User: The target is the PqqD family peptide modification chaperone from a Candidatus Aenigmatarchaeota archaeon.

Target sequence: MLENKKPLLAKNLKIIEYVGILYATFDGERIWEIDRGTYAVMRMCDGKKTVKEIAKEIAEKIDSTVEDVLPTLERILTDLEKHKFITFL

Starting nanobody, numbered sequentially: EVQLLESGGGLVQPGGSLRLSCAASGRTSSILRMAWFRQAPGKERELVSEIVGDRRINYADSVKGRFTISRDNSKNTLYLQMNSLKPEDTAVYYCNATVLKGEEPVEYWGQGTLVTVSS

Folding the sequences together gives this model.
């Protein structure tokens, strides 16, 4: 079900880099530290690719399978959606 | 907007220990970095230790293995455990925080707490 949805990064989310660490914030009043792997996923959330397509791209880059990647990817995307960093189209 | 209050300084013998605290209040949810600096008489203020982000910790070479920085987010408090103290550790110790204001990092300083290491 989720694998067919198209995640889209929130347009009002800002990404700030400070001394090599990435942070996400909407208004600067609250920040979240974002690891590089999560950021890579966020950059793929263009509202055009499905979750399955994103998993396939990741699997190819890390010499793995969609089956191995998909559970972790879905967890990341669910957490991102919970924080309103993405929406599913 | 962020206020920092240091405590825990005092007089201690060489080889002794102290634990410094820095209570942060105000806009603490956008803190990018917290740090301890120190300034000995006649010297420039120097970085002792810092926490950047959630867990990137750095120490000055002169304190590695002796000092430990930590943070309790539930109390918005930064700590510096200082062990095996030496006379050269004598200084005013300052708490420092870098806070995101809009999209710009802004620094805040505490008033300092004096540590004296002497026989």
């Amino acid at each position: 079900m989720l694998e067919n949805k198209k995640p889209l990064l929130a347009k009002n989310l800002k990404i700030i880099e400070y001394v090599g660490i990435l942070y996400a914030t909407f208004d600067g009043e609250r920040i979240w530290e974002i690891d590089r792997g999560t950021y890579a996923v966020m950059r793929m959330c263009d509202g055009k690719k499905t979750v399955k397509e994103i998993a396939k791209e990741i699997a190819e880059k890390i010499d793995s399978t969609v089956e191995d990647v998909l559970p972790t990817l879905e967890r990341i995307l669910t957490d991102l959606e919970k924080h309103k960093f993405i929406t599913f189209l | 907007e962020v206020q920092l209050l240091e405590s825990g300084g005092g007089l201690v013998q060489p080889g002794g220990s102290l634990r410094l605290s820095c209570a942060a209040s105000g806009r603490t949810s956008s803190i990018l970095r917290m740090a301890w600096f120190r300034q000995a008489p006649g010297k420039e203020r120097e970085l002792v230790s810092e926490i950047v982000g959630d867990r990137r910790i750095n120490y000055a070479d002169s304190v590695k293995g002796r000092f430990t920085i930590s943070r309790d987010n539930s109390k918005n408090t930064l700590y510096l455990q200082m062990n095996s103290l030496k006379p050269e550790d004598t200084a005013v110790y300052y708490c420092n925080a870098t806070v995101l204001k809009g999209e710009e990092p802004v620094e805040y300083w505490g008033q300092g707490t004096l540590v004296t290491v002497s026989s």

Advisor: All structures and effects on binding here are computed predictions, not measurements.

User: Binder S30 only grazes target G28, E29, R30 and I31. Does S30R reduce affinity?

Advisor: Yes, predicted affinity decreases. No reliable pose emerges, so the cause is uncertain, though arginine may be too bulky beside this loop.

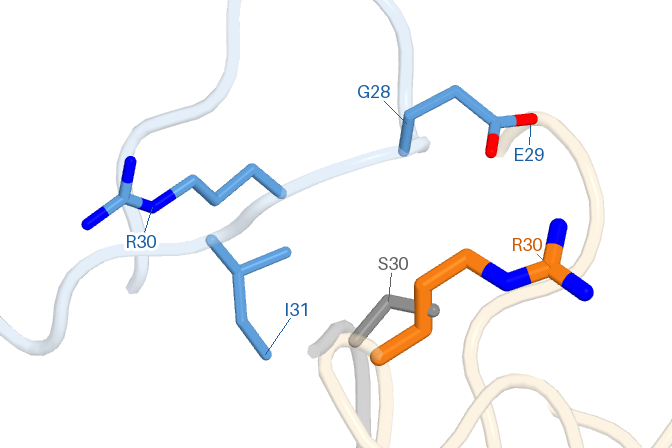
S30R near target G28, E29, R30 and I31, with the old side chain gray, the new one orange and target residues blue. The close-ups each come from a single predicted structure, whose polar contacts are dashed; only those that persist from model to model count as bonds in the text.

User: Binder D54 packs against the like-charged target E33 and hydrogen-bonds to it through its backbone. How does D54R change binding?

Advisor: It boosts predicted binding and is carried forward. Arginine keeps both contacts and adds a salt bridge to E33, probably turning repulsion into attraction.

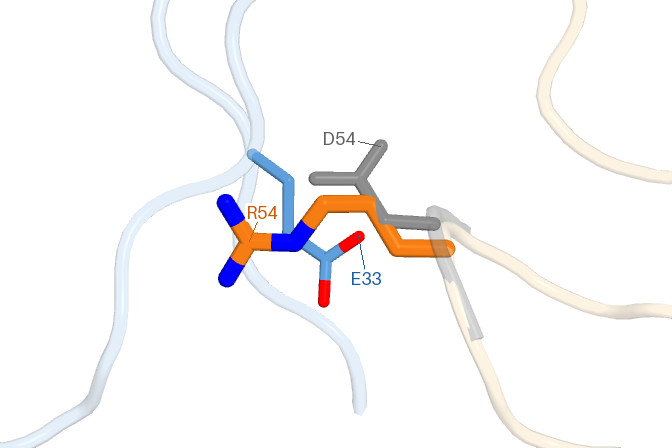
D54R beside target E33.

User: Binder L32 contacts target Y18, Y23 and I31, while binder V52 contacts target Y18 and I21. Would L32V+V52I strengthen binding?

Advisor: No, it is predicted to weaken. V32 loses target I31 and a backbone hydrogen bond to target Y23, and I52 makes little contact. Hydrophobic packing seems looser, though either mutation could be responsible.

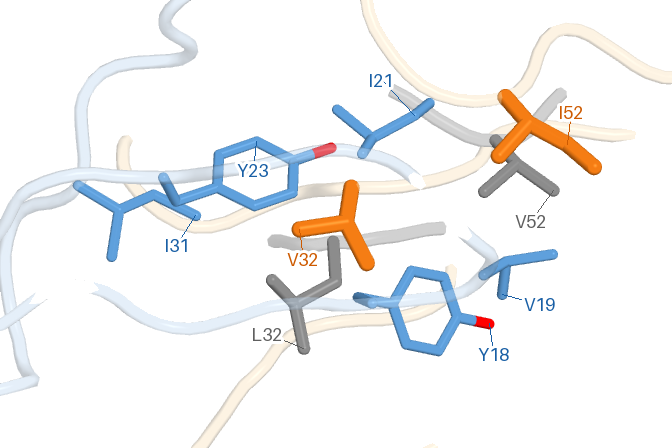
L32V+V52I among target Y18, I21, Y23 and I31.

User: Binder R56 rests on target V19 and I21, hydrogen-bonding to the V19 backbone, and binder T98 touches target Y18. Does R56G+T98V reduce affinity?

Advisor: Yes, computed affinity drops. V98 still touches Y18, but G56 has no lasting contact and binder V52 loses Y18. The lost packing may matter, but neither mutation is isolated.

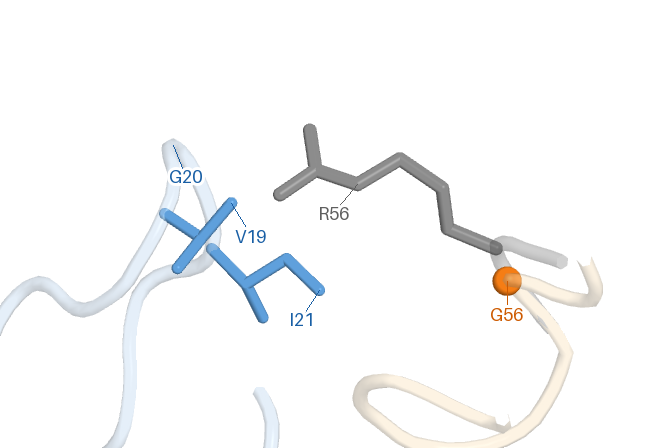
R56G beside target V19, G20 and I21.

User: What does L32M do to binding, given that leucine's contacts with target Y18, Y23 and I31?

Advisor: It improves predicted binding and joins D54R in the best design so far. Methionine keeps those contacts and the backbone bond to Y23, while binder L100 gains target I31. A flexible, unbranched chain may fit this hydrophobic patch better.

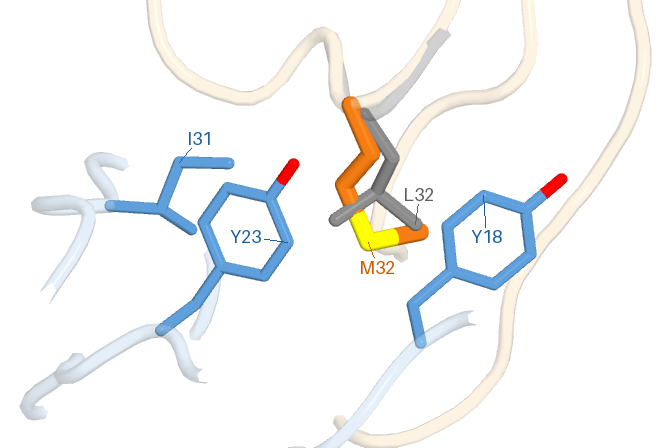
L32M against target Y18, Y23 and I31.

User: Binder R27 forms a salt bridge with target E29 and bonds to the target G28 backbone, while binder V52 sits on target Y18 and I21. Would R27Y+V52Y bind more tightly?

Advisor: No, the prediction is weaker binding. Y27 loses both interactions, Y52 trades target I21 for V19, and binder G53 loses its bond to target Y23. Lost charge pairing or added bulk could explain it.

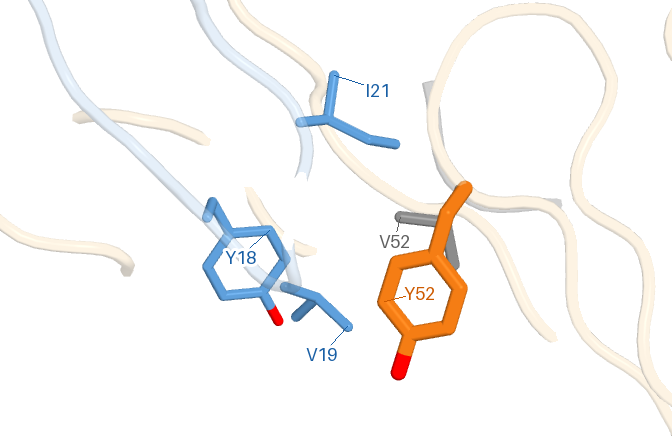
V52Y near target Y18, V19 and I21.

User: Binder G102 brushes target G28, and binder E103 contacts target K14 and I16, with a salt bridge to K14. Does G102Q+E103F reduce affinity?

Advisor: No, predicted affinity increases, and both mutations are kept. F103 lies against target K14, T25, D27 and G28, and both new residues form backbone hydrogen bonds with the G28 backbone. This broader contact of CDR3, the third binding loop, apparently outweighs the salt bridge, though the pair shares the credit.

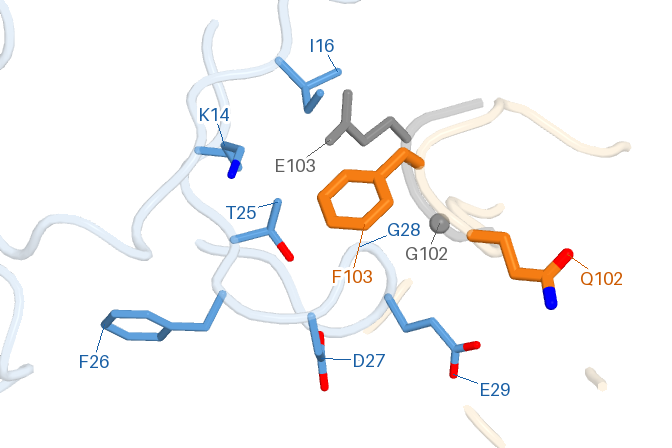
G102Q+E103F near target K14, T25, D27 and G28.

User: Binder S29 pairs backbone to backbone with target I31, and binder V52 still touches target Y18 and I21. How does S29T+V52A affect binding?

Advisor: It leaves predicted binding about as is, and is not kept. T29 retains the bond, which needs no particular side chain. A52 makes little contact, suggesting valine's packing is dispensable in this pairing.

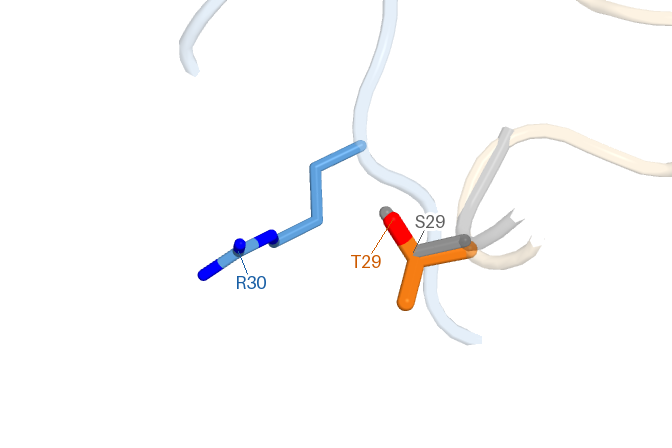
S29T beside target R30.

User: Binder L100 nestles against target I16, T25, G28 and I31. Would L100I strengthen binding?

Advisor: No, modelled binding weakens. Isoleucine swaps target T25 for E29, and binder P105 loses target Y18. Branching closer to the backbone may reposition CDR3.

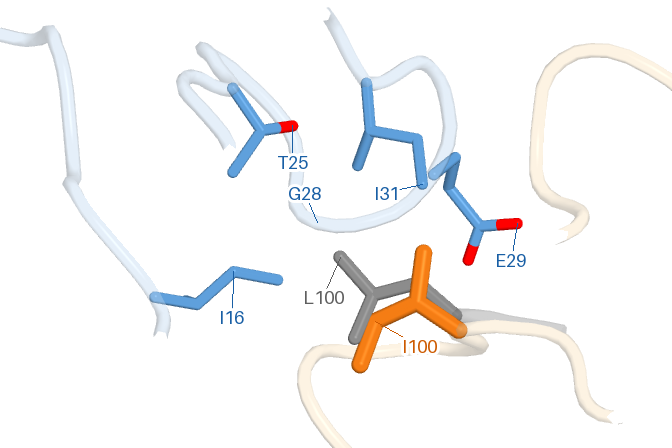
L100I among target I16, T25, G28, E29 and I31.

User: Does L100H, replacing that same leucine, reduce affinity?

Advisor: Yes, predicted affinity falls sharply, and no dependable pose is found. A polar ring plausibly suits the space between target I16 and I31 poorly.

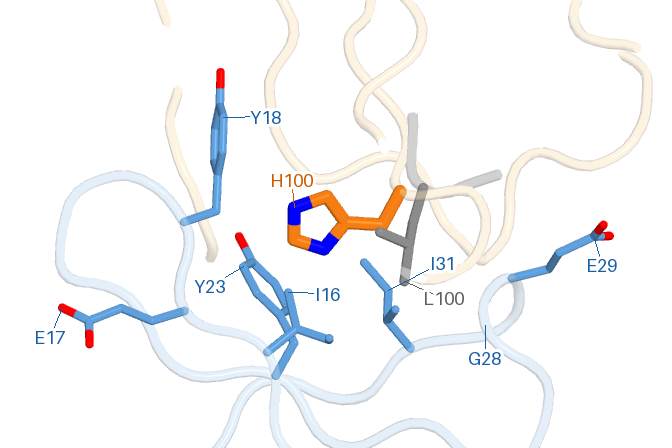
L100H laid onto the earlier design's pose, near target I16, Y18, Y23 and I31.

User: Binder P105 leans on target Y18. How does P105W change binding?

Advisor: It severely erodes predicted binding. Tryptophan still touches Y18, so the contacts don't explain it. Proline's rigidity may help shape the loop.

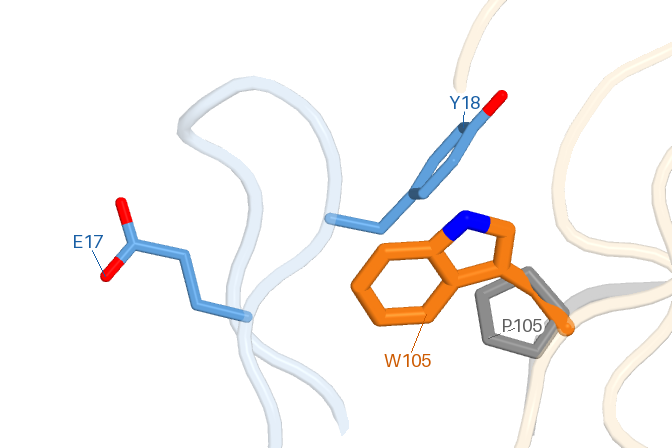
P105W beside target E17 and Y18.

User: Binder G53 lightly touches target I21, Y23 and E33. Would G53V strengthen binding?

Advisor: No, it is expected to weaken greatly. Valine adds no firm contact, binder V52 loses target Y18, and binder R54 loses two hydrogen bonds with target E33. The loop may need glycine's small size or backbone freedom.

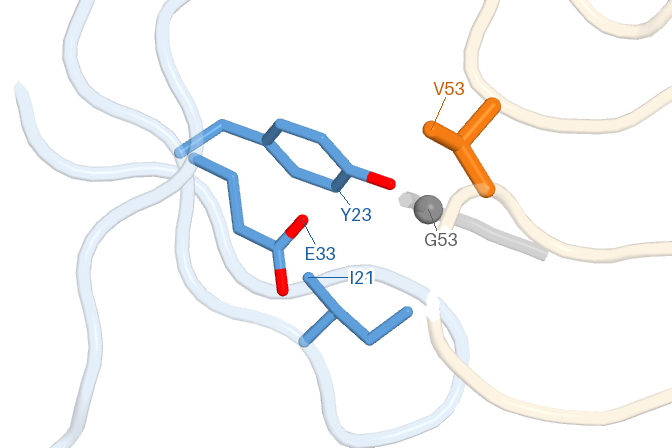
G53V near target I21, Y23 and E33.

User: Binder S29 makes that backbone bond to target I31. Does S29F reduce affinity?

Advisor: No, predicted affinity holds steady, and serine stays. Phenylalanine preserves the bond and adds packing on target E29 and R30, apparently to little benefit.

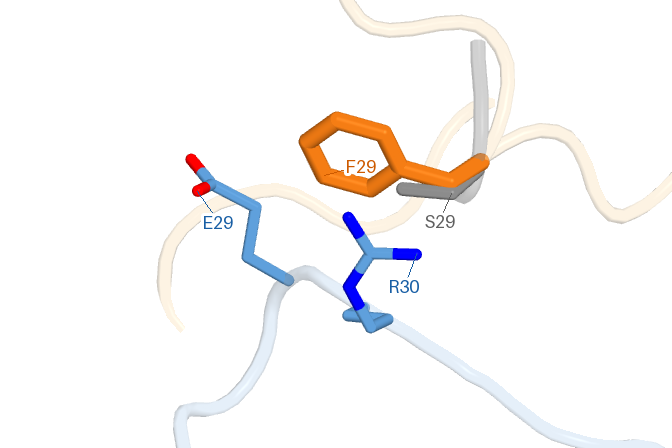
S29F beside target E29 and R30.

User: Binder M32 contacts target Y18, Y23 and I31, and binder F103 covers target K14, T25, D27 and G28. What does M32L+F103S do to binding?

Advisor: It greatly weakens predicted binding. L32 keeps methionine's contacts, but S103 only skims K14 and loses the backbone bond to G28. Losing the ring probably hurts, although undoing the favorable L32M may contribute too.

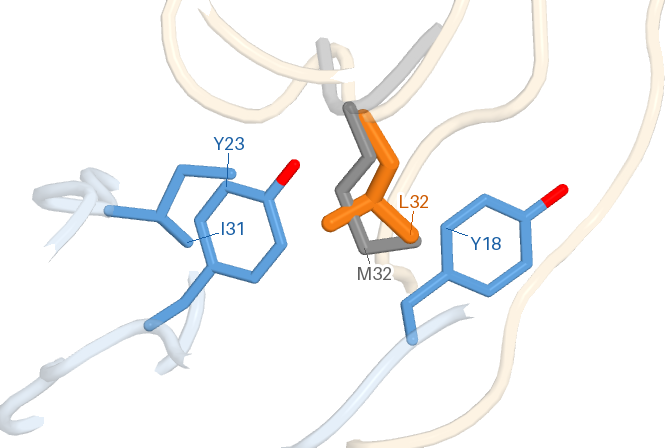
M32L against target Y18, Y23 and I31.

User: Would M32W, on that same patch of target Y18, Y23 and I31, strengthen binding?

Advisor: No, computed binding is far weaker, with no trustworthy pose. Tryptophan is probably too large and rigid for the space methionine fills.

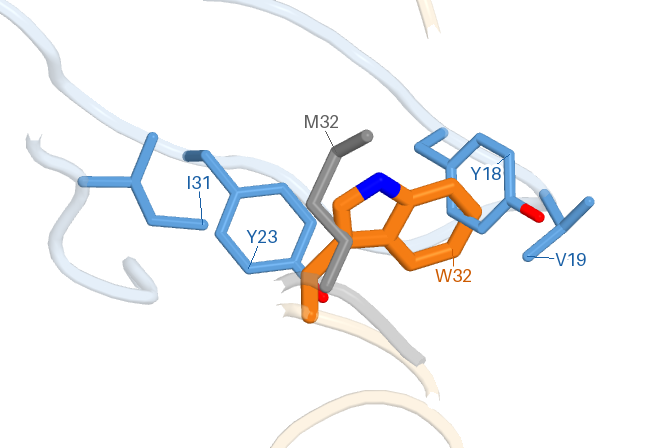
M32W laid onto the earlier design's pose, near target Y18, V19, Y23 and I31.

User: Binder I31 makes only faint contact with the target's own I31. Does I31V reduce affinity?

Advisor: No, modelled affinity is about the same, and the mutation is not adopted. Valine is equally peripheral, so one carbon fewer probably matters little.

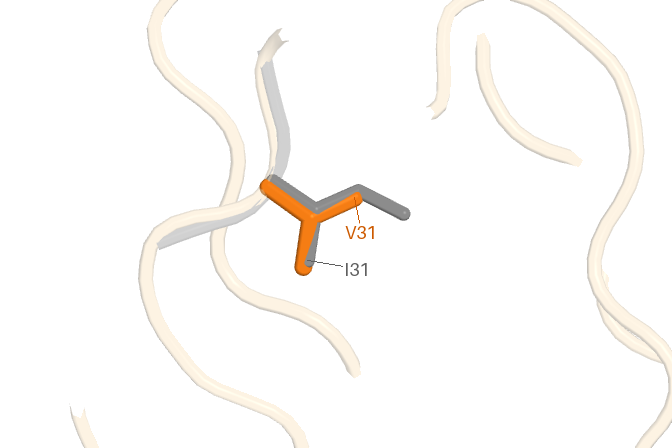
I31V, with no target residue close enough to be drawn.

User: Binder R56 bonds to the target V19 backbone and rests on target I21. How does R56Y change binding?

Advisor: Predicted binding is essentially unchanged, and arginine stays. Tyrosine hardly touches either residue, so arginine's contacts look dispensable, and their loss alone may not explain the R56G+T98V result.

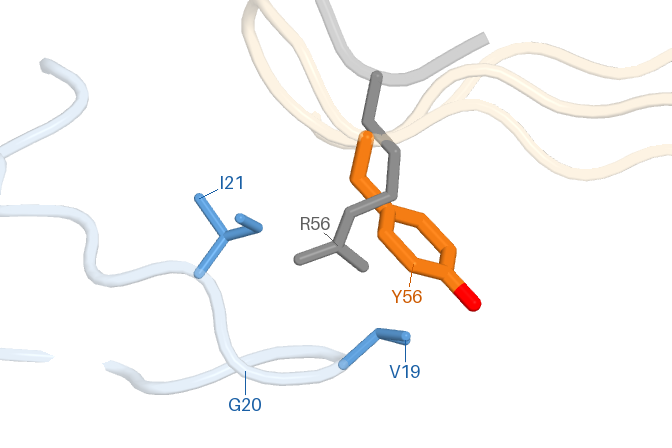
R56Y beside target V19, G20 and I21.

User: Binder S30 now touches target E29 and bonds to its backbone, while binder V52 contacts target Y18 and I21. Would S30E+V52P strengthen binding?

Advisor: No, predicted binding weakens drastically and the pose shifts. E30 moves onto target R30, P52 makes scant contact, and binder S29 loses its bond to target I31. Glutamate may repel target E29, or proline may distort its own loop.

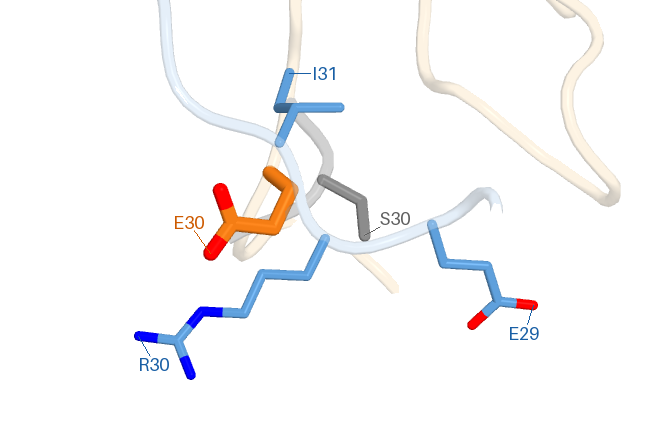
S30E near target E29, R30 and I31.

User: Which design is best overall?

Advisor: The one carrying L32M+D54R+G102Q+E103F. It is predicted to bind far better than the start, with moderate confidence in its interface.

Final sequence: EVQLLESGGGLVQPGGSLRLSCAASGRTSSIMRMAWFRQAPGKERELVSEIVGRRRINYADSVKGRFTISRDNSKNTLYLQMNSLKPEDTAVYYCNATVLKQFEPVEYWGQGTLVTVSS

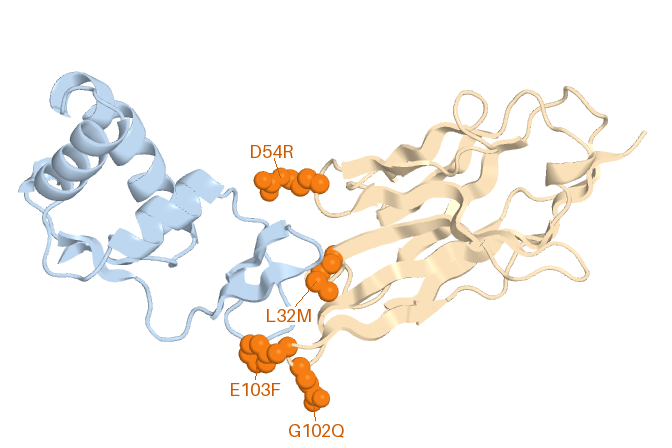
The final complex, with the target pale blue, the binder pale orange and side chains that differ from the start as orange spheres.

User: What does this target want from a binder?

Advisor: The predictions favor well-fitted hydrophobic side chains: methionine at binder position 32 against target Y18, Y23 and I31, and leucine at 100 against target I16, T25, G28 and I31. They also favor arginine at 54 facing target E33, and Q102 with F103 along the target loop around G28. Binder G53 and P105 are best retained, perhaps for loop shape, while binder positions 29, 31 and 56 tolerate the single mutations tried.

They disfavor tryptophan at 32 or 105, isoleucine or histidine at 100, valine at 53, arginine at 30 and a negative charge facing target E33. Isoleucine, tyrosine and proline at 52 also warrant caution, though each appears only alongside another mutation.